# Shaping an antibody against a FeoA-like domain

The target is a ferrous iron transporter FeoA-like domain-containing protein from Chromatiaceae: MDQRVSTSLTLAQLPVGACAVVTRIVGGHELHRKLRGLGIRLGTELRVEHRRGSGLVVSAGNTRIALGGGIVEKLTVSRLDQPS

The starting binder is an antibody Fv: VH: DVQLQESGPSLVKPSQTLSLTCSVTGDLRFFPRWSWIRKFPGNRLEYMGFVTSNGKTYYNPSLKSRISITRDTSKNQYYLDLNSVTTEDTATYYCANGLLRYWGQGTLVTVSA VL: DIVLTQSPATLSVTPGNSVSLSCRASQSVDEQLHWYQQKSHESPRLLIKYGAIRASGIPSRFSGSGSGTDFTLSINSVETEDFGMYFCQQSEYLPFTFGGGTKLEIK

Co-folded model of the target and the binder:
């Protein structure tokens, strides 16, 4: 009956073109600080622009941000563009 | 900065189709779900459905096949059609987007003979 | 459908006092619970998203907590502009659903 549409995904699991919001950052103070310096915090909305190796290039508003593979595995997101 | 505005008739007769337009202005970069919501007398809100930026639709089963949501990206507009209305469809209708962050002003539609 | 039960239905408060509004889901919605304010003759305004994240431009006197089935919206030092309706909404399951609302009114 009820269809589940939101699941906890890592940012690494999103396909190109997906939009999502950051709901959790798994890591210590240094990771949180680094991400805030890039403009990424809880509640930041992202679009996956393309893949780059094990990482991703995402956009947040007008800013494009390159994220390494280790970082994209530590960001939990909720998809905004459902169903896909 | 995003603004949404509903337009359409305020009075519709039973059995007719209720048709509304949502006009969007401003920055459209993150609008994955283009939604319609309605508020009945007595403050009950109902999520009616959405169309996505890639053209996929979802409709609340409570509306069955009476509902259609479509969009025209060249006009920055999307539309609600609700068929075979009854007085129970009297409500204020809202368009909304961005995880329901942006809402239109709402338009009261009365269904009455 | 996921039923969201808000309590109390009406909450009378003197400006300056603090209040908490409850939203309970019929099954877990994880963190996919959002809060809206709707004043008379206005559209809903997003206050809190994902249980606890304040939306842009929302005063710090508003805060949210909870996950799963039990969620709370807190308003510290209620101001006269805060009176109106408050709704919770879940986005974990389709159809998305709203609570029945809590009316916040002046005592």
């Amino acid at each position: 009956m009820d269809q589940r549409v939101s699941t906890s995904l890592t940012l690494a699991q999103l396909p190109v073109g997906a939009c999502a919001v950051v709901t959790r950052i798994v890591g210590g103070h240094e990771l949180h600080r680094k991400l805030r310096g890039l403009g990424i915090r809880l509640g930041t909305e992202l679009r996956v622009e393309h893949r780059r190796g094990s990482g991703l290039v995402v956009s947040a508003g007008n800013t494009r941000i390159a994220l390494g593979g280790g970082i994209v595995e530590k960001l939990t997101v909720s998809r905004l563009d459902q169903p896909s | 900065d995003v603004q949404l505005q509903e337009s359409g008739p305020s009075l519709v007769k039973p059995s007719q189709t209720l048709s509304l337009t949502c006009s969007v202005t401003g920055d459209l970069r993150f609008f994955p779900r283009w939604s319609w919501i309605r508020k009945f007398p007595g403050n009950r809100l109902e999520y009616m459905g959405f169309v996505t930026s890639n053209g996929k639709t979802y409709y609340n089963p409570s509306l069955k096949s009476r509902i259609s949501i479509t969009r025209d990206t060249s006009k920055n507009q999307y539309y609600l059609d609700l068929n075979s209305v009854t007085t129970e469809d009297t409500a204020t209708y809202y368009c909304a987007n961005g995880l329901l962050r942006y809402w239109g002003q709402g338009t009261l539609v009365t269904v009455s003979a | 459908d996921i039923v969201l039960t808000q309590s109390p239905a009406t909450l009378s408060v003197t400006p300056g006092n603090s209040v908490s509004l409850s939203c309970r889901a019929s099954q877990s919605v994880d963190e996919q619970l959002h809060w809206y304010q709707q004043k008379s003759h206005e559209s809903p305004r997003l206050l809190i998203k994902y249980g606890a994240i304040r939306a842009s431009g929302i005063p710090s006197r508003f805060s949210g907590s909870g996950s799963g089935t039990d969620f709370t919206l807190s308003i510290n030092s209620v101001e006269t502009e805060d009176f109106g309706m408050y709704f919770c909404q879940q986005s974990e399951y389709l159809p998305f659903t709203f609570g029945g609302g809590t009316k916040l009114e002046i005592k």

Antibody residues are marked HC or LC, for heavy or light chain, and numbered sequentially along each chain. Unmarked residues belong to the target.

The site brings together the target's N-terminal stretch, its C-terminal tail, and the strands and loops around Val21, Gly43 and Gly61. Every structure we see, and every gain, loss or tie in binding, is computed rather than measured. Each candidate is made from the current lead, at first the starting antibody, and compared with it.

## Around CDR-L3 and CDR-H1

We begin with LC Tyr93 to Lys, which is predicted to diminish binding. The tyrosine rests against Asp2, Gln3 and Arg4, while the lysine variant has no reliable placement. A flexible, positive chain may be a poor substitute for a ring beside Arg4.

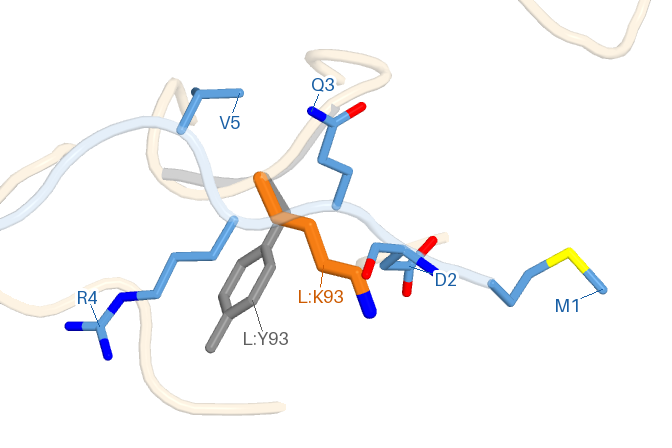
LC Tyr93 to Lys, overlaid on the earlier pose near Asp2, Gln3 and Arg4, with the old side chain gray, the new one orange and target residues blue. Dashes in these pictures mark polar contacts in a single prediction; the description keeps to bonds found in a majority of the models.

Combining LC Tyr93 to Lys with LC Ser91 to Tyr and HC Pro32 to Asp is also predicted to diminish binding. The serine only grazes Val5 and Ser6, and the proline lies against Asp81, where another acid could be repelled. The pose is uncertain, so that remains a guess.

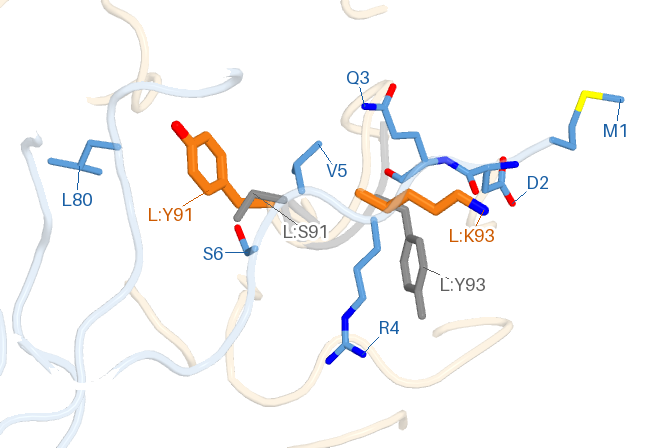
LC Tyr93 to Lys and LC Ser91 to Tyr, overlaid on the earlier pose near Arg4, Val5 and Ser6.

Next come HC Phe30 to Glu, HC Arg33 to Lys and LC Gln32 to Arg, and predicted binding falls. In the lead, the phenylalanine covers Cys19, Arg47, Ala60 and Gly61, the arginine hydrogen-bonds to the Leu80 backbone, and the glutamine to Ser78. The model cannot place this candidate with confidence, and we cannot single out a cause.

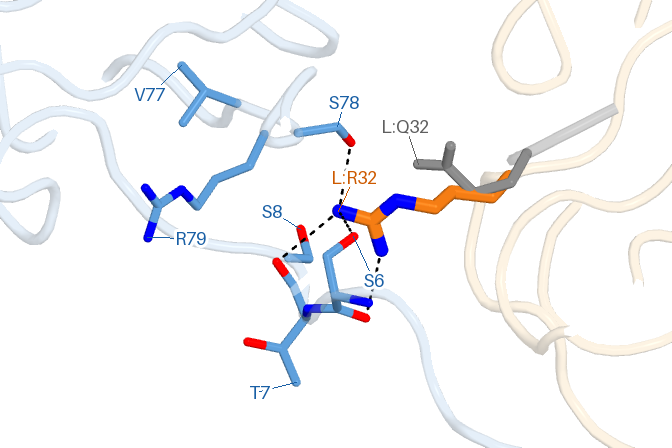
LC Gln32 to Arg, with Ser6 and Ser78.

HC Phe31 to Leu with HC Lys56 to Ser is expected to diminish binding. The phenylalanine has no lasting target contact and the lysine merely brushes Pro83, so the contacts do not explain the loss or the uncertain pose.

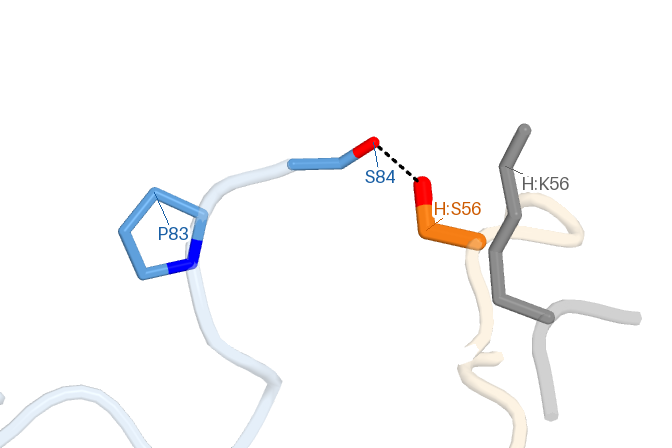
HC Lys56 to Ser, with Pro83 and Ser84.

## Facing the target's two ends

LC Glu92 to Arg is predicted to boost binding, and becomes the current lead. The glutamate's salt bridge to Arg4 and backbone bond to Val5 give way to backbone hydrogen bonds with Ser6. The pose shifts: LC Asp30 also lets go of Arg4, while HC Pro32 reaches Cys19, HC Arg33 the Arg79 backbone, and HC Thr52 Asp81. The benefit plausibly comes from this new seating.

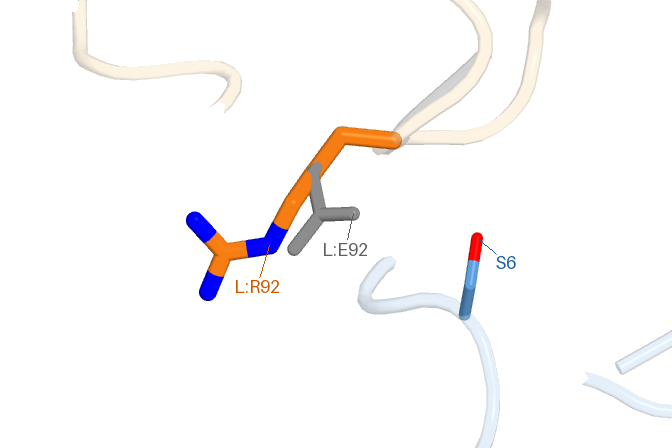
LC Glu92 to Arg near Ser6, with the old binder overlaid on the new pose.

HC Leu28 to Thr, LC Ile53 to Val and LC Leu94 to Arg together are predicted to boost binding greatly, and all carry forward. HC position 28 has no steady contact either way, and the smaller valine keeps Arg41 but releases Leu42. Where the leucine makes a backbone bond to Arg4, the long arginine reaches the target's other end, hydrogen-bonding to the Pro83 backbone and lying against Ser84. That reach is an attractive explanation, though the credit belongs to the set. Elsewhere, LC Arg92 gives up its backbone-to-backbone bond with Ser6.

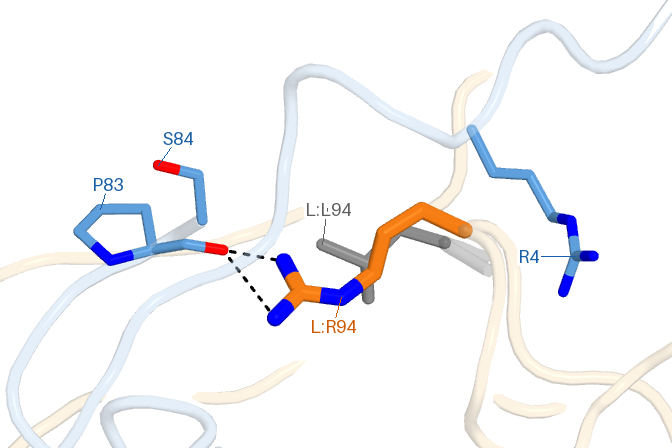
LC Leu94 to Arg, with Arg4, Pro83 and Ser84.

## The strands and neighbouring loops

With HC Leu99 to Pro and LC Lys49 to Arg, the prediction is diminished binding. The lysine hardly reaches Gly43, whereas the arginine bonds to its backbone and forms a salt bridge with Glu45. But proline keeps only Glu45 from the leucine's patch of Val21, Glu45 and Leu80. The lost hydrophobic cover may outweigh the polar gains.

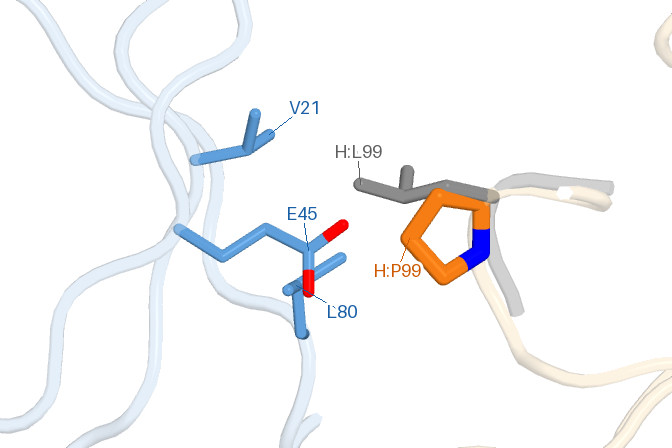
HC Leu99 to Pro, with Val21, Glu45 and Leu80.

Pairing HC Phe30 to Tyr with HC Arg33 to Lys is predicted to diminish binding sharply. The lead's ring sits on Arg47, Gly61 and Asn62, and its arginine bonds to the backbone of Arg79, Leu80 and Gln82. The candidate finds no dependable pose. Lysine lacks arginine's broad fan of hydrogen-bond donors, though the tyrosine hydroxyl could also be responsible.

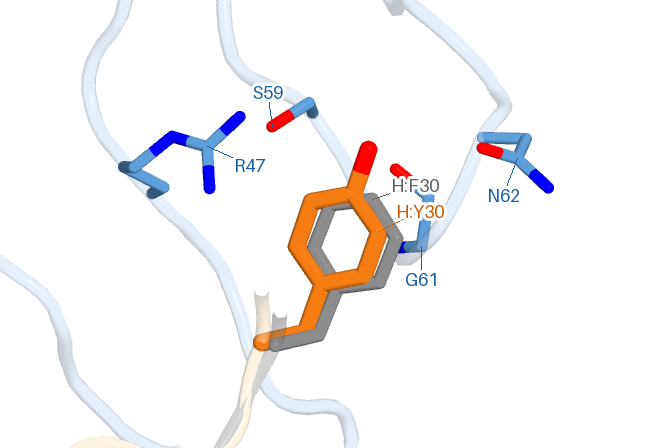
HC Phe30 to Tyr, overlaid on the earlier pose near Arg47, Gly61 and Asn62.

## The light chain near Arg4

LC Asp30 to Trp with LC Arg92 to Gln brings a large predicted drop in binding. In the current lead the aspartate again forms a salt bridge with Arg4, which tryptophan exchanges for contact with Arg24. Glutamine removes a like charge near Arg4 but holds nothing steadily. Losing the salt bridge may be the cost.

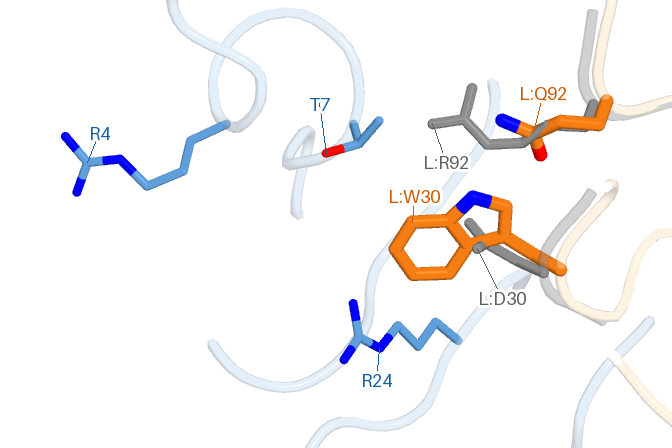
LC Asp30 to Trp and LC Arg92 to Gln, with Arg4 and Arg24.

Now take LC Asp30 to Gly, LC Val53 to Ile and LC Arg92 to Glu, which are expected to diminish binding substantially. Glycine abandons Arg4, isoleucine moves from Arg41 to Leu42, and glutamate recovers its bonds to Arg4 and Val5. HC Arg33 also loses the Arg79 backbone. A replacement salt bridge is apparently not enough.

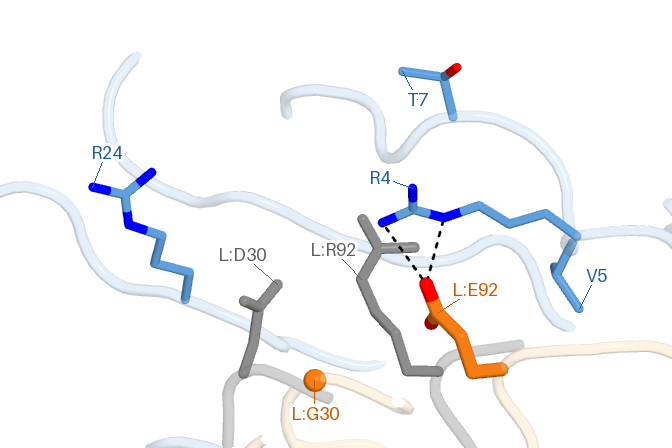
LC Arg92 to Glu and LC Asp30 to Gly, with Arg4 and Val5.

## CDR-H2 and the tail

HC Thr52 to Val with HC Lys56 to Gly is predicted to boost binding, giving us a new current lead. Valine, similar in shape to threonine but nonpolar, keeps Asp81 and Gln82, while glycine gives up most of the lysine's contact with Pro83. Elsewhere HC Pro32 gains Asp81, LC Lys49 the Gly43 backbone, and LC Tyr93 Val5. The pair may let the whole interface settle more closely.

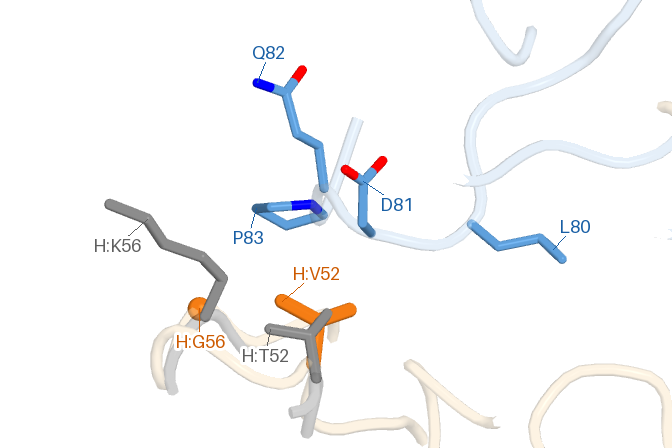
HC Thr52 to Val and HC Lys56 to Gly, with Asp81, Gln82 and Pro83.

For HC Val52 to Lys with LC Glu31 to Gln, the model predicts greatly diminished binding. The valine sits against Asp81 and Gln82, the glutamate against Leu42, and the candidate has no trustworthy pose. Lysine may be too long here despite the nearby acid, but its effect is not isolated.

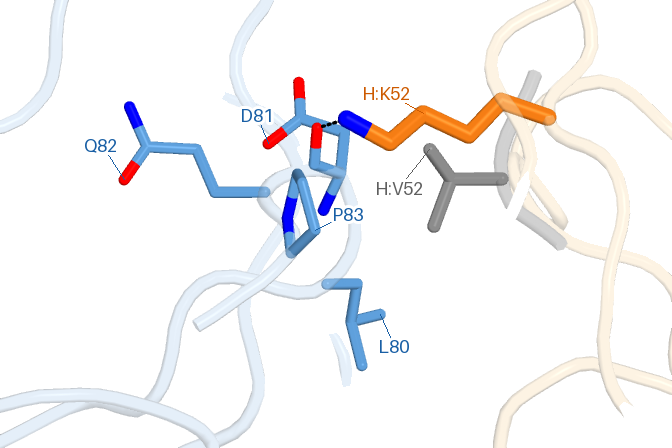
HC Val52 to Lys, with Asp81 and Gln82.

HC Arg33 to Ser, HC Tyr58 to Phe and LC Arg92 to Leu are likewise predicted to diminish binding steeply. The pose is unresolved. In the lead, HC Tyr58 only skims Pro83 and LC Arg92 the N-terminal stretch, so suspicion falls on the serine, probably too short to bond along the tail's backbone.

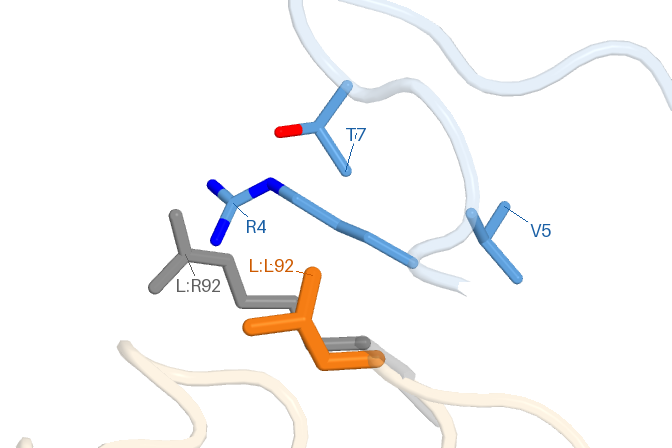
LC Arg92 to Leu, with Arg4 and Val5.

## CDR-L3 and CDR-H2 revisited

LC Arg92 to Asp leaves predicted binding essentially unchanged, and the lead keeps its arginine. Aspartate turns a glancing contact into a salt bridge with Arg4 and a backbone bond with Val5. However, LC Tyr93 loses Val5 and LC Arg94 its backbone bond to Arg4, so the changes seem to cancel.

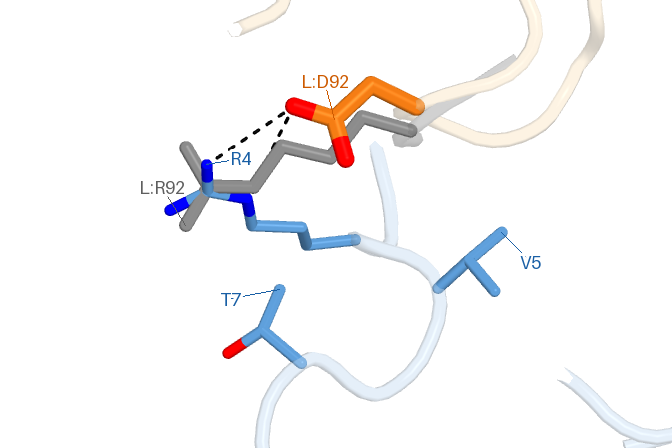
LC Arg92 to Asp, with Arg4 and Val5.

Putting LC Glu31 to Gly together with LC Arg94 to Ser is predicted to diminish binding severely. Glycine leaves Leu42, and serine gives up Arg4, Pro83 and Ser84 for a faint touch on Gln3. HC Arg33 also loses its bond to Leu80.

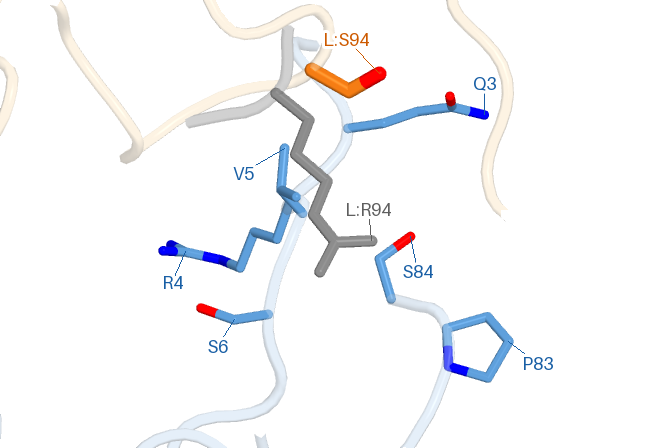
LC Arg94 to Ser, with Gln3, Arg4, Pro83 and Ser84.

LC Arg94 to Ser alone is predicted to diminish binding, though less drastically. Serine just grazes Asp2 and no longer links the target's two ends. This supports a role for the arginine itself, and suggests that removing LC Glu31 adds to the previous candidate's loss.

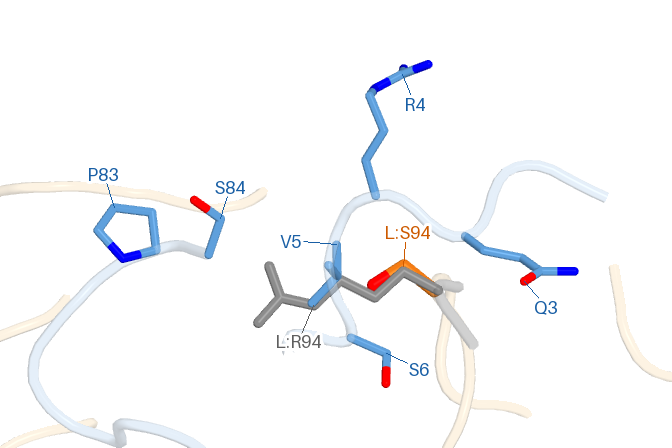
LC Arg94 to Ser, with Arg4, Pro83 and Ser84.

HC Thr57 to Leu is expected to diminish binding by a wide margin. Threonine scarcely meets Pro83 and leucine has no steady contact, yet the pose shifts. HC Pro32 and HC Arg33 engage Glu45, while HC Arg29 loses Asn62 and HC Phe30 loses Gly61. The threonine may help shape its loop.

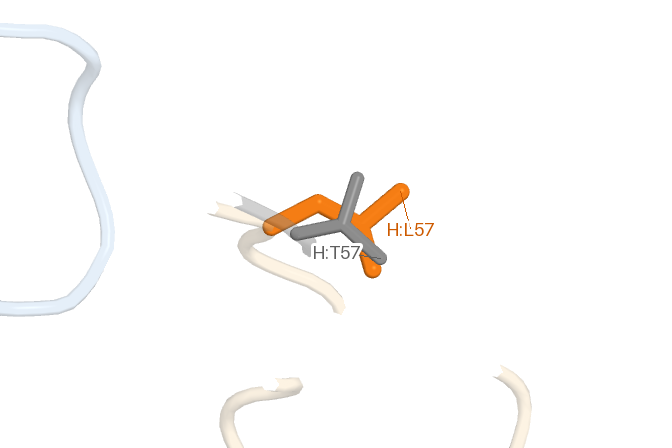
HC Thr57 to Leu, with the old binder overlaid on the new pose and no target residue close enough to draw.

## What this target wants

The best design is the current lead, which carries HC Thr28, HC Val52, HC Gly56, LC Val53, LC Arg92 and LC Arg94. Its modelled interface is confident, and it is predicted to bind far better than the start.

Its sequence is: VH: DVQLQESGPSLVKPSQTLSLTCSVTGDTRFFPRWSWIRKFPGNRLEYMGFVVSNGGTYYNPSLKSRISITRDTSKNQYYLDLNSVTTEDTATYYCANGLLRYWGQGTLVTVSA VL: DIVLTQSPATLSVTPGNSVSLSCRASQSVDEQLHWYQQKSHESPRLLIKYGAVRASGIPSRFSGSGSGTDFTLSINSVETEDFGMYFCQQSRYRPFTFGGGTKLEIK

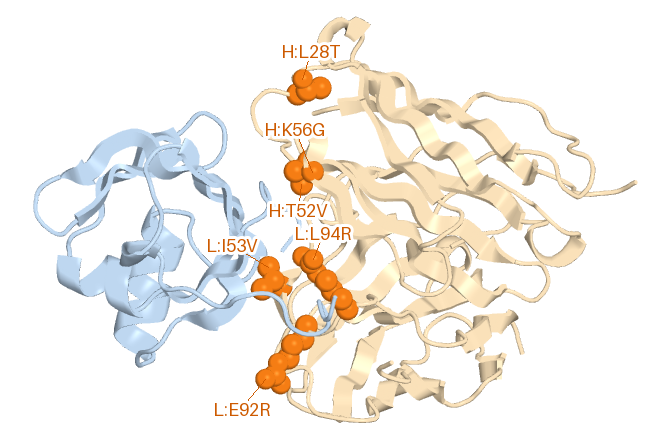
The final complex, with the target pale blue, the binder pale orange and side chains that differ from the start as orange spheres.

The predictions favor long hydrogen-bond donors against the tail's backbone: HC Arg33 along Arg79, Leu80 and Gln82, and LC Arg94 at Pro83. The case for LC Arg94 is firmer, since HC Arg33 only ever changes alongside other residues.

Around these, they favor keeping nonpolar and aromatic cover: HC Leu99 over Val21 and Leu80, compact HC Val52 against the tail, HC Phe30 on Arg47 and Gly61, and LC Tyr93 beside Arg4 and Val5. LC Glu31 on Leu42 also seems worth keeping, while LC position 92 accepts arginine or aspartate about equally.

They argue against lysine at LC position 93, serine at LC position 94 and leucine at HC position 57, and for caution in replacing LC Asp30. On this surface, the predictions do not favor adding a salt bridge at the expense of existing packing and backbone hydrogen bonds.